# A nanobody against a Paracoccaceae N-acetyltransferase

The binder covers a patch of strands and neighbouring loops on an N-acetyltransferase from Paracoccaceae, a surface mixing hydrophobic side chains, charged groups and exposed backbone. All structures and binding effects here are computed, not measured.

Target sequence: MGQASGIWLQTARLRLRPLSLGDEAGVLAGLNDPEIASWLATTPYPYPAAHFRDYVATAPEGETFAIHDAEGFVGLIGGGAELGFWIARKAQGRGYAVEAAVGLLHAVFEFYPGPVTSGYFVGNAPSARVLHKLGFAELGQSQKFCRPLGQDMAHVDMILPRAAFLGLHPRAPLPG

Starting nanobody: EVQLVESGGGLVQAGGSLRLSCVASGISLSNSIMAWYRQPPGNERDWVATILHSNTGSADSVKGRFTVSRDNAKNTLYLQMNSLEPEDTATYYCWDARRNIWGQGTLVTVSS

Predicted structure:
């Protein structure tokens, strides 16, 4: 039965599933990749398996999703008050972050009044491009602690009102 | 127990100013994502302004006229409303984004 599958959301190429222990290998590979980890604010580096297992055991349900394509795990996305995401290096450059986030944000804006917040550490051009494609507007810079680097870094704060998102990414009508 | 209590609403002539306050208890507003919403009579709640870290954003309809700010020592969120127009008439609500908690609202009436 499909109800026990744990699929939260499906897009054209992607499935978003609540994060589970089965995602461990992909999460450890991604969060121990310095090209990914150095742009994230809150995760430890190196990222230990025990930390992942504790996170899965204690995290609130429905906040963090594993992103899967046809071949398997390709990243993480979380949303609600604040949108965050990363895509595994070998899966980057395929439009997956935008596709996953558009799907997630449509679901989030059904029950959350917004605006949703997000941002990127200065220098993270790929994340900046994704966030602008989603319709986020820049509010300004702040200093934000980057746990993997152990220091405060310049961060661009961004905001996405519900109306701005829906104007740029309208929900597609049902076929037929 | 967490509570948000708005105050400072009232009757004001078009072109006037008001400052709304939202006092928080049971939580710290430091580094919180906080917002103001308003509900015009007979309508749904509309986003007005948000404060995120040291930055703020606001709806186009109030941009340049309304300013959100925070006083961490008083654990209070503010909305400074200038150049008020009759279409600003609404009940104004303080909102904690992370906890999805609303205050009771404070009524602002702008007369022509």
């Amino acid at each position: 039965m499909g109800q026990a599958s744990g699929i939260w959301l499906q897009t054209a190429r992607l499935r978003l599933r609540p994060l589970s222990l089965g995602d461990e290998a992909g999460v450890l590979a991604g969060l121990n990749d310095p090209e990914i980890a150095s742009w994230l604010a809150t995760t430890p580096y190196p990222y230990p398996a025990a930390h992942f297992r504790d996170y899965v055991a204690t995290a609130p349900e429905g906040e963090t999703f594993a992103i899967h394509d046809a071949e398997g795990f390709v990243g993480l996305i979380g949303g609600g008050a604040e949108l965050g995401f990363w895509i595994a290096r070998k899966a980057q450059g395929r439009g997956y972050a935008v596709e996953a986030a558009v799907g997630l944000l449509h679901a989030v804006f059904e029950f959350y009044p917004g605006p949703v917040t997000s941002g990127y550490f200065v220098g993270n051009a790929p994340s900046a491009r994704v966030l602008h494609k989603l319709g986020f507007a820049e509010l300004g810079q702040s200093q934000k602690f980057c746990r993997p680097l152990g220091q405060d870094m310049a961060h661009v704060d961004m905001i996405l009102p519900r109306a701005a998102f829906l104007g740029l990414h309208p929900r597609a009508p049902l076929p037929g | 127990e967490v509570q948000l209590v708005e105050s400072g609403g009232g009757l004001v002539q078009a072109g006037g100013s008001l400052r709304l306050s939202c006092v928080a208890s049971g939580i710290s507003l430091s580094n919180s994502i906080m917002a103001w919403y308003r509900q015009p009579p007979g309508n749904e709640r509309d986003w007005v302004a948000t404060i995120l870290h040291s930055n703020t954003g606001s709806a186009d309809s109030v941009k340049g006229r309304f300013t959100v700010s925070r006083d961490n020592a008083k654990n209070t969120l503010y909305l400074q409303m200038n150049s008020l127009e009759p279409e600003d008439t609404a009940t104004y609500y303080c909102w904690d984004a992370r906890r999805n908690i609303w205050g009771q609202g404070t009524l602002v009436t702008v007369s022509s």

Numbering is sequential along each chain, without an antibody scheme. Every substitution is in the binder and is made on the running best.

## CDR2 and the target's strands

Problem: What do T50R and N55P, both in CDR2, do together?

Solution: Predicted affinity decreases. Binder T50 lay against target I159, while N55 hydrogen-bonded to target D157 and the Q141 backbone. Arginine is much bulkier and proline cannot donate hydrogen bonds, but the variant's placement is too uncertain to blame either.

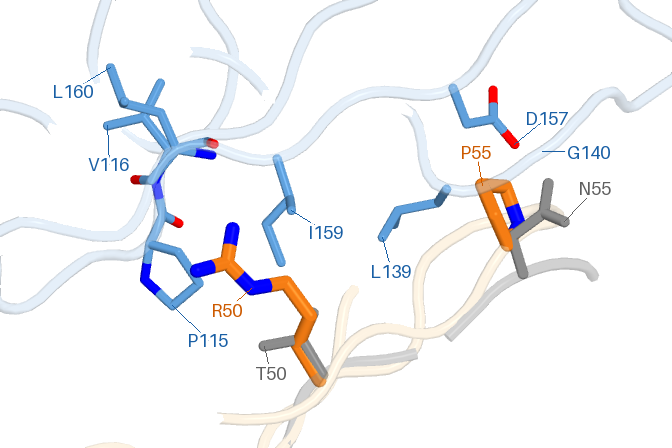
T50R and N55P, overlaid on the earlier pose near target L139, D157 and I159, with old side chains gray, new ones orange and target residues blue. Only one of the repeated predictions is pictured each time, with dashes for its possible hydrogen bonds; a bond that most other predictions lack is treated as absent in the text.

Problem: How does S54G fare?

Solution: The modelled interface scarcely changes. Serine only grazed target Q141 and S142, so glycine appears to give up little.

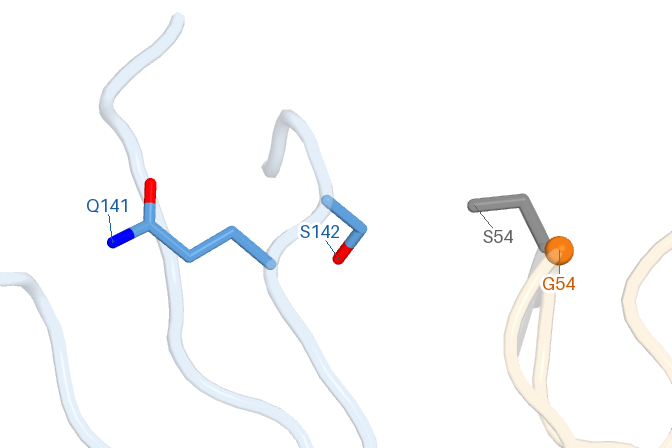
S54G beside target Q141 and S142.

Problem: What follows from G57A?

Solution: Predicted affinity holds steady. Glycine brushed target L139; alanine's methyl group meets I159, with no evident benefit.

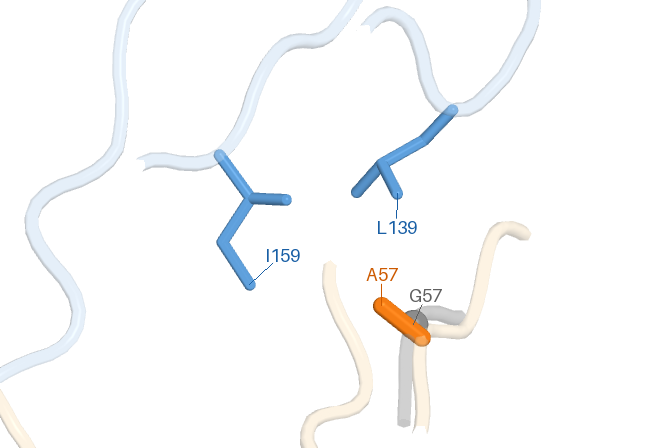
G57A beside target L139 and I159.

Problem: What is the effect of H53Y?

Solution: The modelled interface deteriorates. Histidine hydrogen-bonded to target D157. The larger tyrosine may fit poorly here, though no reliable pose emerges to show why.

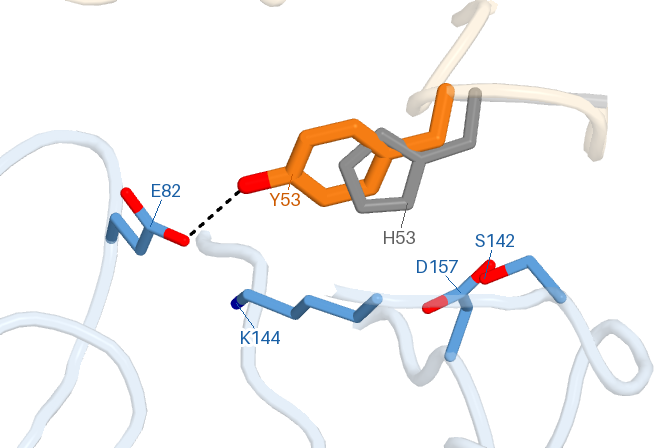
H53Y near target S142, K144 and D157.

Problem: What happens with L52I and H53R?

Solution: Predicted affinity increases greatly, and the pair becomes the running best. Binder I52 keeps leucine's contacts with target T117 and D157 but leaves L139. R53 forms a salt bridge with D157 and hydrogen-bonds to S142 and H155, despite lying near the positive K144. Binder framework residue Y37 also gains a hydrogen bond to target Y112 while losing one to the P113 backbone. Neither substitution can be credited alone.

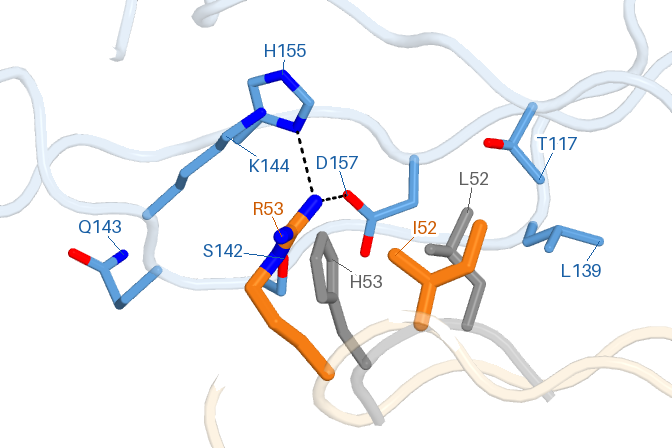
L52I and H53R among target T117, S142, H155 and D157.

## The CDRs around the patch

Problem: How do I33H in CDR1 and R53D combine?

Solution: Predicted affinity decreases. Binder H33 adds hydrogen bonds to target E82 and T117, but D53 loses arginine's polar bonds and merely rests against S142. A negative charge may be unwelcome near target D157, although the two effects are not separated.

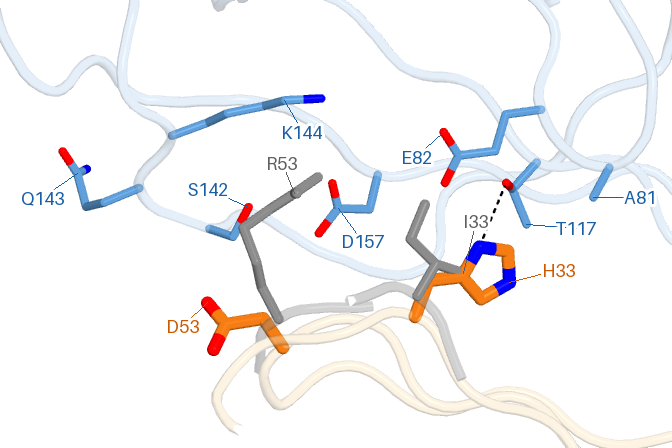
I33H and R53D near target E82, T117, S142 and D157.

Problem: What does N100K do in CDR3?

Solution: The modelled interface improves, and K100 joins the running best. Asparagine had no lasting partner, whereas the longer, positive lysine makes a salt bridge with target E63. That may contribute, though binder W95 also loses contact with target A81.

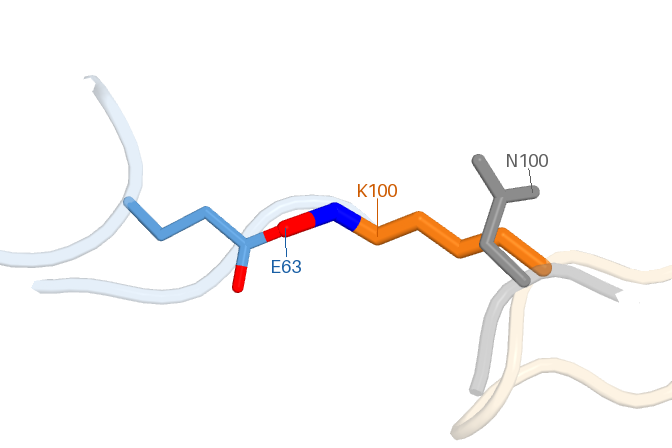
N100K beside target E63.

Problem: And A97Q, also in CDR3?

Solution: Predicted affinity increases, so Q97 is carried forward. Alanine only skimmed target A81. Glutamine settles against it and hydrogen-bonds to its backbone and to T117, suggesting that a longer, neutral amide suits this spot.

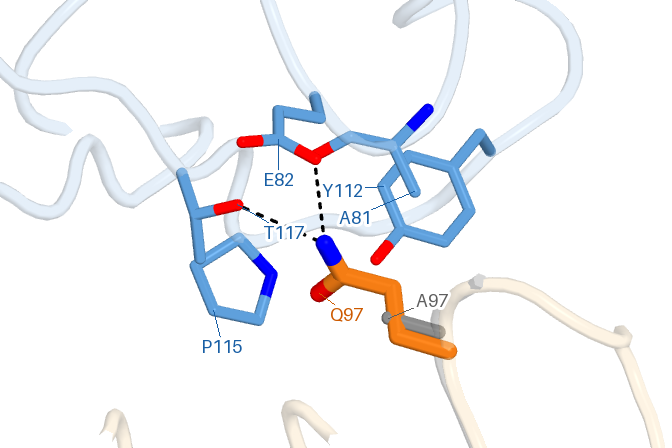
A97Q among target A81, E82 and T117.

Problem: Does S28I in CDR1 matter?

Solution: Predicted affinity stays level. Neither serine nor isoleucine engages the target, so the added hydrophobic surface has no partner.

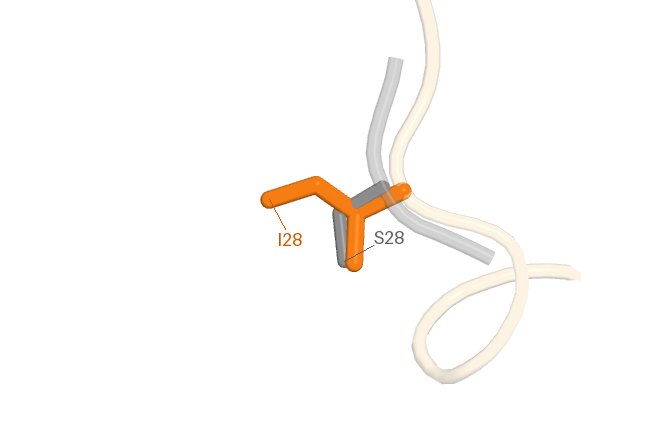
S28I, with no target residue near enough to draw.

Problem: What comes of I33E with S54T?

Solution: The modelled interface is about as good as before. Binder E33 keeps isoleucine's contact with target T117 and adds a hydrogen bond, but approaches the likewise negative E82. T54 stays peripheral. Binder Q97 switches hydrogen-bond partners and R53 loses its bond to target H155, so gains and losses may cancel.

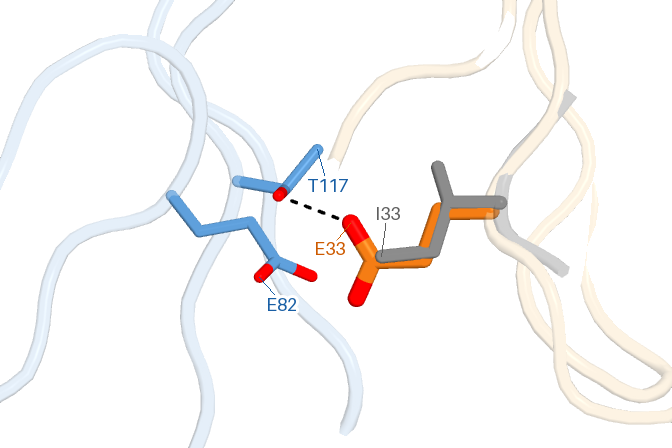
I33E beside target E82 and T117.

Problem: How do I33T and K100A fare?

Solution: Predicted affinity is essentially unchanged. Threonine loosens the contact with target T117, and alanine removes the E63 salt bridge. Binder Q97 now leans on T117, but the contacts do not clearly explain the tolerance. The bridge appears dispensable in this combination.

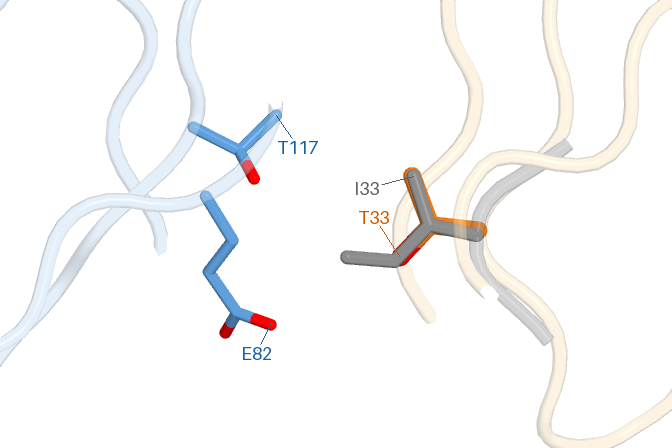
I33T beside target E82 and T117.

## CDR2 and its neighbours

Problem: What results from R53N with G57L?

Solution: The modelled interface deteriorates sharply. Binder N53 keeps only a hydrogen bond to target D157. L57 presses against target I159 and P161, while binder W47 loses I159 and N55 loses its bonds to the G140 and Q141 backbone. Leucine may displace its neighbours, but this step alone cannot assign the cause.

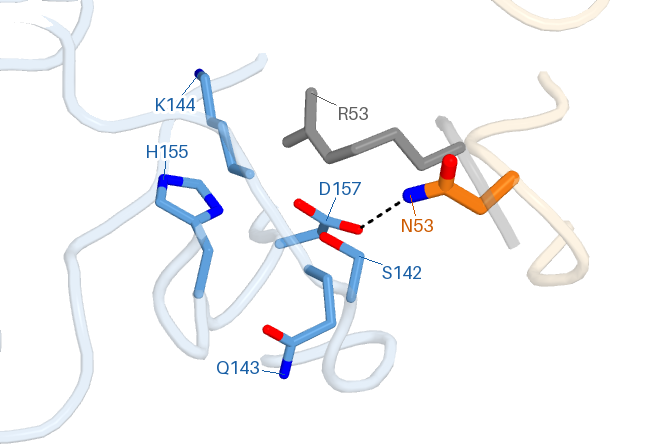
R53N near target S142, H155 and D157.

Problem: What does N55I do?

Solution: Predicted affinity decreases steeply. Isoleucine still lies along target L139 and G140, but cannot reproduce asparagine's hydrogen bonds to D157 and the G140 and Q141 backbone. Hydrophobic contact seems a poor replacement for them.

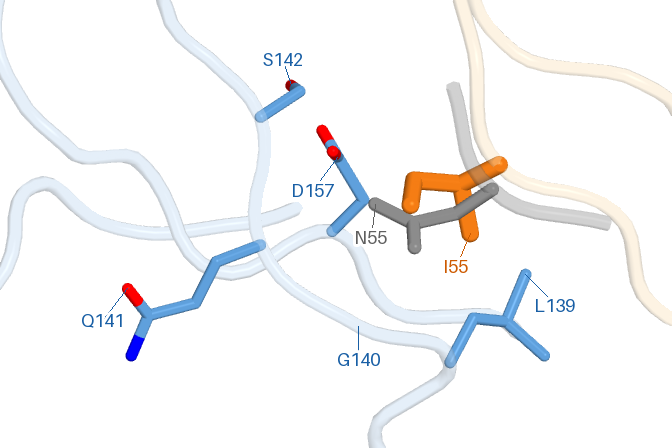
N55I beside target L139, G140, Q141 and D157.

Problem: How does S58Y fare?

Solution: The modelled interface neither improves nor deteriorates appreciably. Neither side chain makes lasting contact, and binder R53 loses its bond to target H155 at no apparent cost.

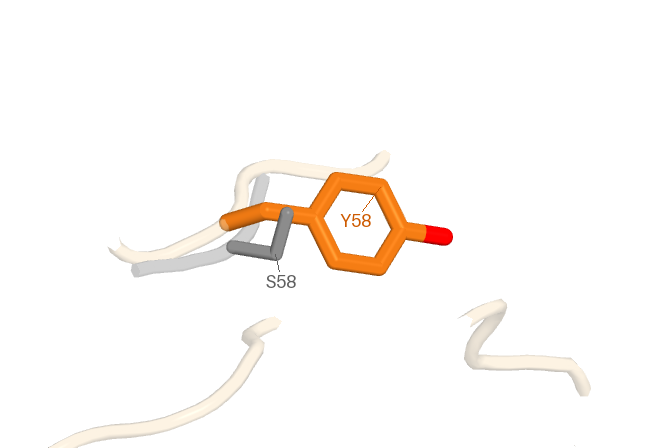
S58Y, with no target residue in drawing range.

Problem: What about R53G with S54Y?

Solution: Predicted affinity hardly moves. Neither new residue holds on to the target, so all of arginine's contacts vanish. Binder R98 gains a salt bridge with target E82, which may compensate, although it also nears the positive K144.

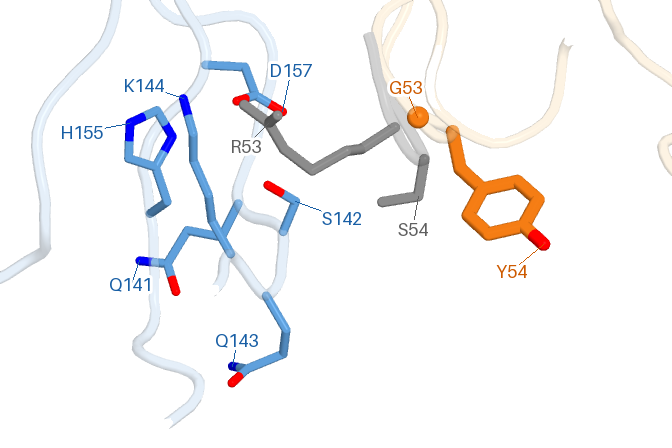
R53G and S54Y near target Q141, S142 and D157.

Problem: What happens when G57Y accompanies Q97E in CDR3?

Solution: The modelled interface deteriorates badly, and the binder cannot be placed reliably. Tyrosine may crowd the space by target L139. Glutamate lacks the donor with which glutamine bonded to the A81 backbone, and could repel E82. Either or both may be responsible.

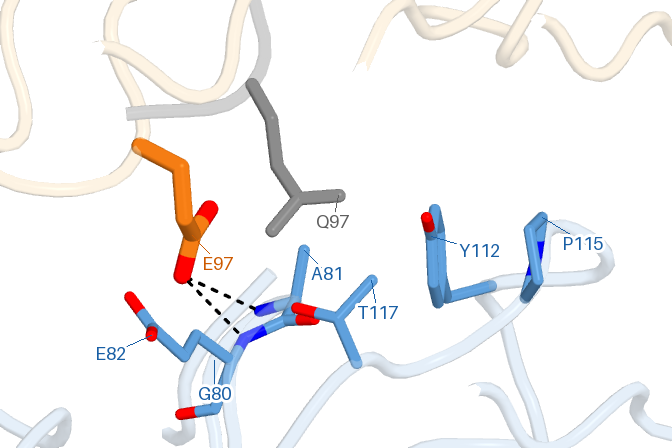
Q97E near target A81, E82 and T117.

Problem: What does R53N do alone?

Solution: Predicted affinity remains about the same. Asparagine gives up the salt bridge but hydrogen-bonds to target S142 and D157, so a positive charge seems unnecessary. This implicates G57L, at least alongside N53, in that pair's earlier decline.

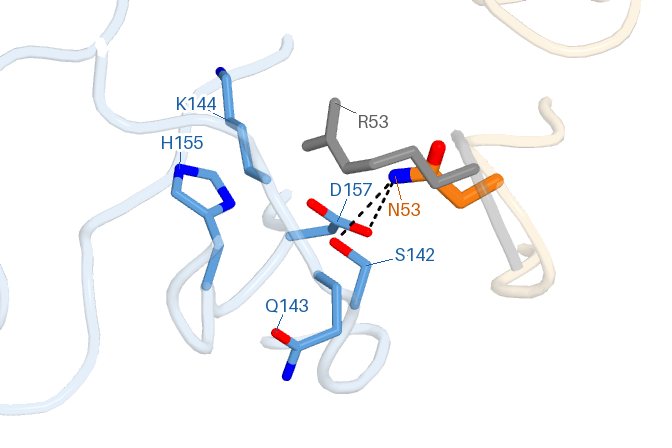
R53N beside target S142 and D157.

## The whole interface

The overall best carries L52I, H53R, A97Q and N100K. Its modelled interface is confidently placed and greatly improved over the start.

Final nanobody: EVQLVESGGGLVQAGGSLRLSCVASGISLSNSIMAWYRQPPGNERDWVATIIRSNTGSADSVKGRFTVSRDNAKNTLYLQMNSLEPEDTATYYCWDQRRKIWGQGTLVTVSS

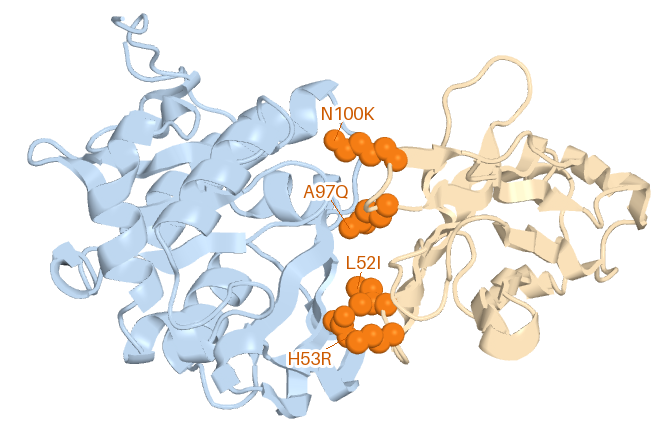
The final complex, with the target pale blue, the binder pale orange and side chains differing from the start as orange spheres.

Along the target's strands, the predictions favor asparagine at binder position 55, bonding to D157 and the G140 and Q141 backbone. Beside it, they favor I52 against target T117 and D157, with arginine or asparagine at 53 reaching S142 and D157, though glycine there is tolerated alongside Y54.

In CDR3, they favor glutamine at 97 for target A81 and T117. Lysine at 100 pairs with target E63, a helpful but apparently not essential addition. Binder Y37, W47 and T50 also cover target Y112, G114, P115 and I159, although none was varied alone.

Binder positions 28, 54 and 58 offer little in these models, and 33 appears fairly tolerant. The predictions favor keeping 57 small and avoiding isoleucine at 55 or tyrosine at 53. R50, P55, D53 and E97 deserve caution, but each appeared only in a pair of substitutions.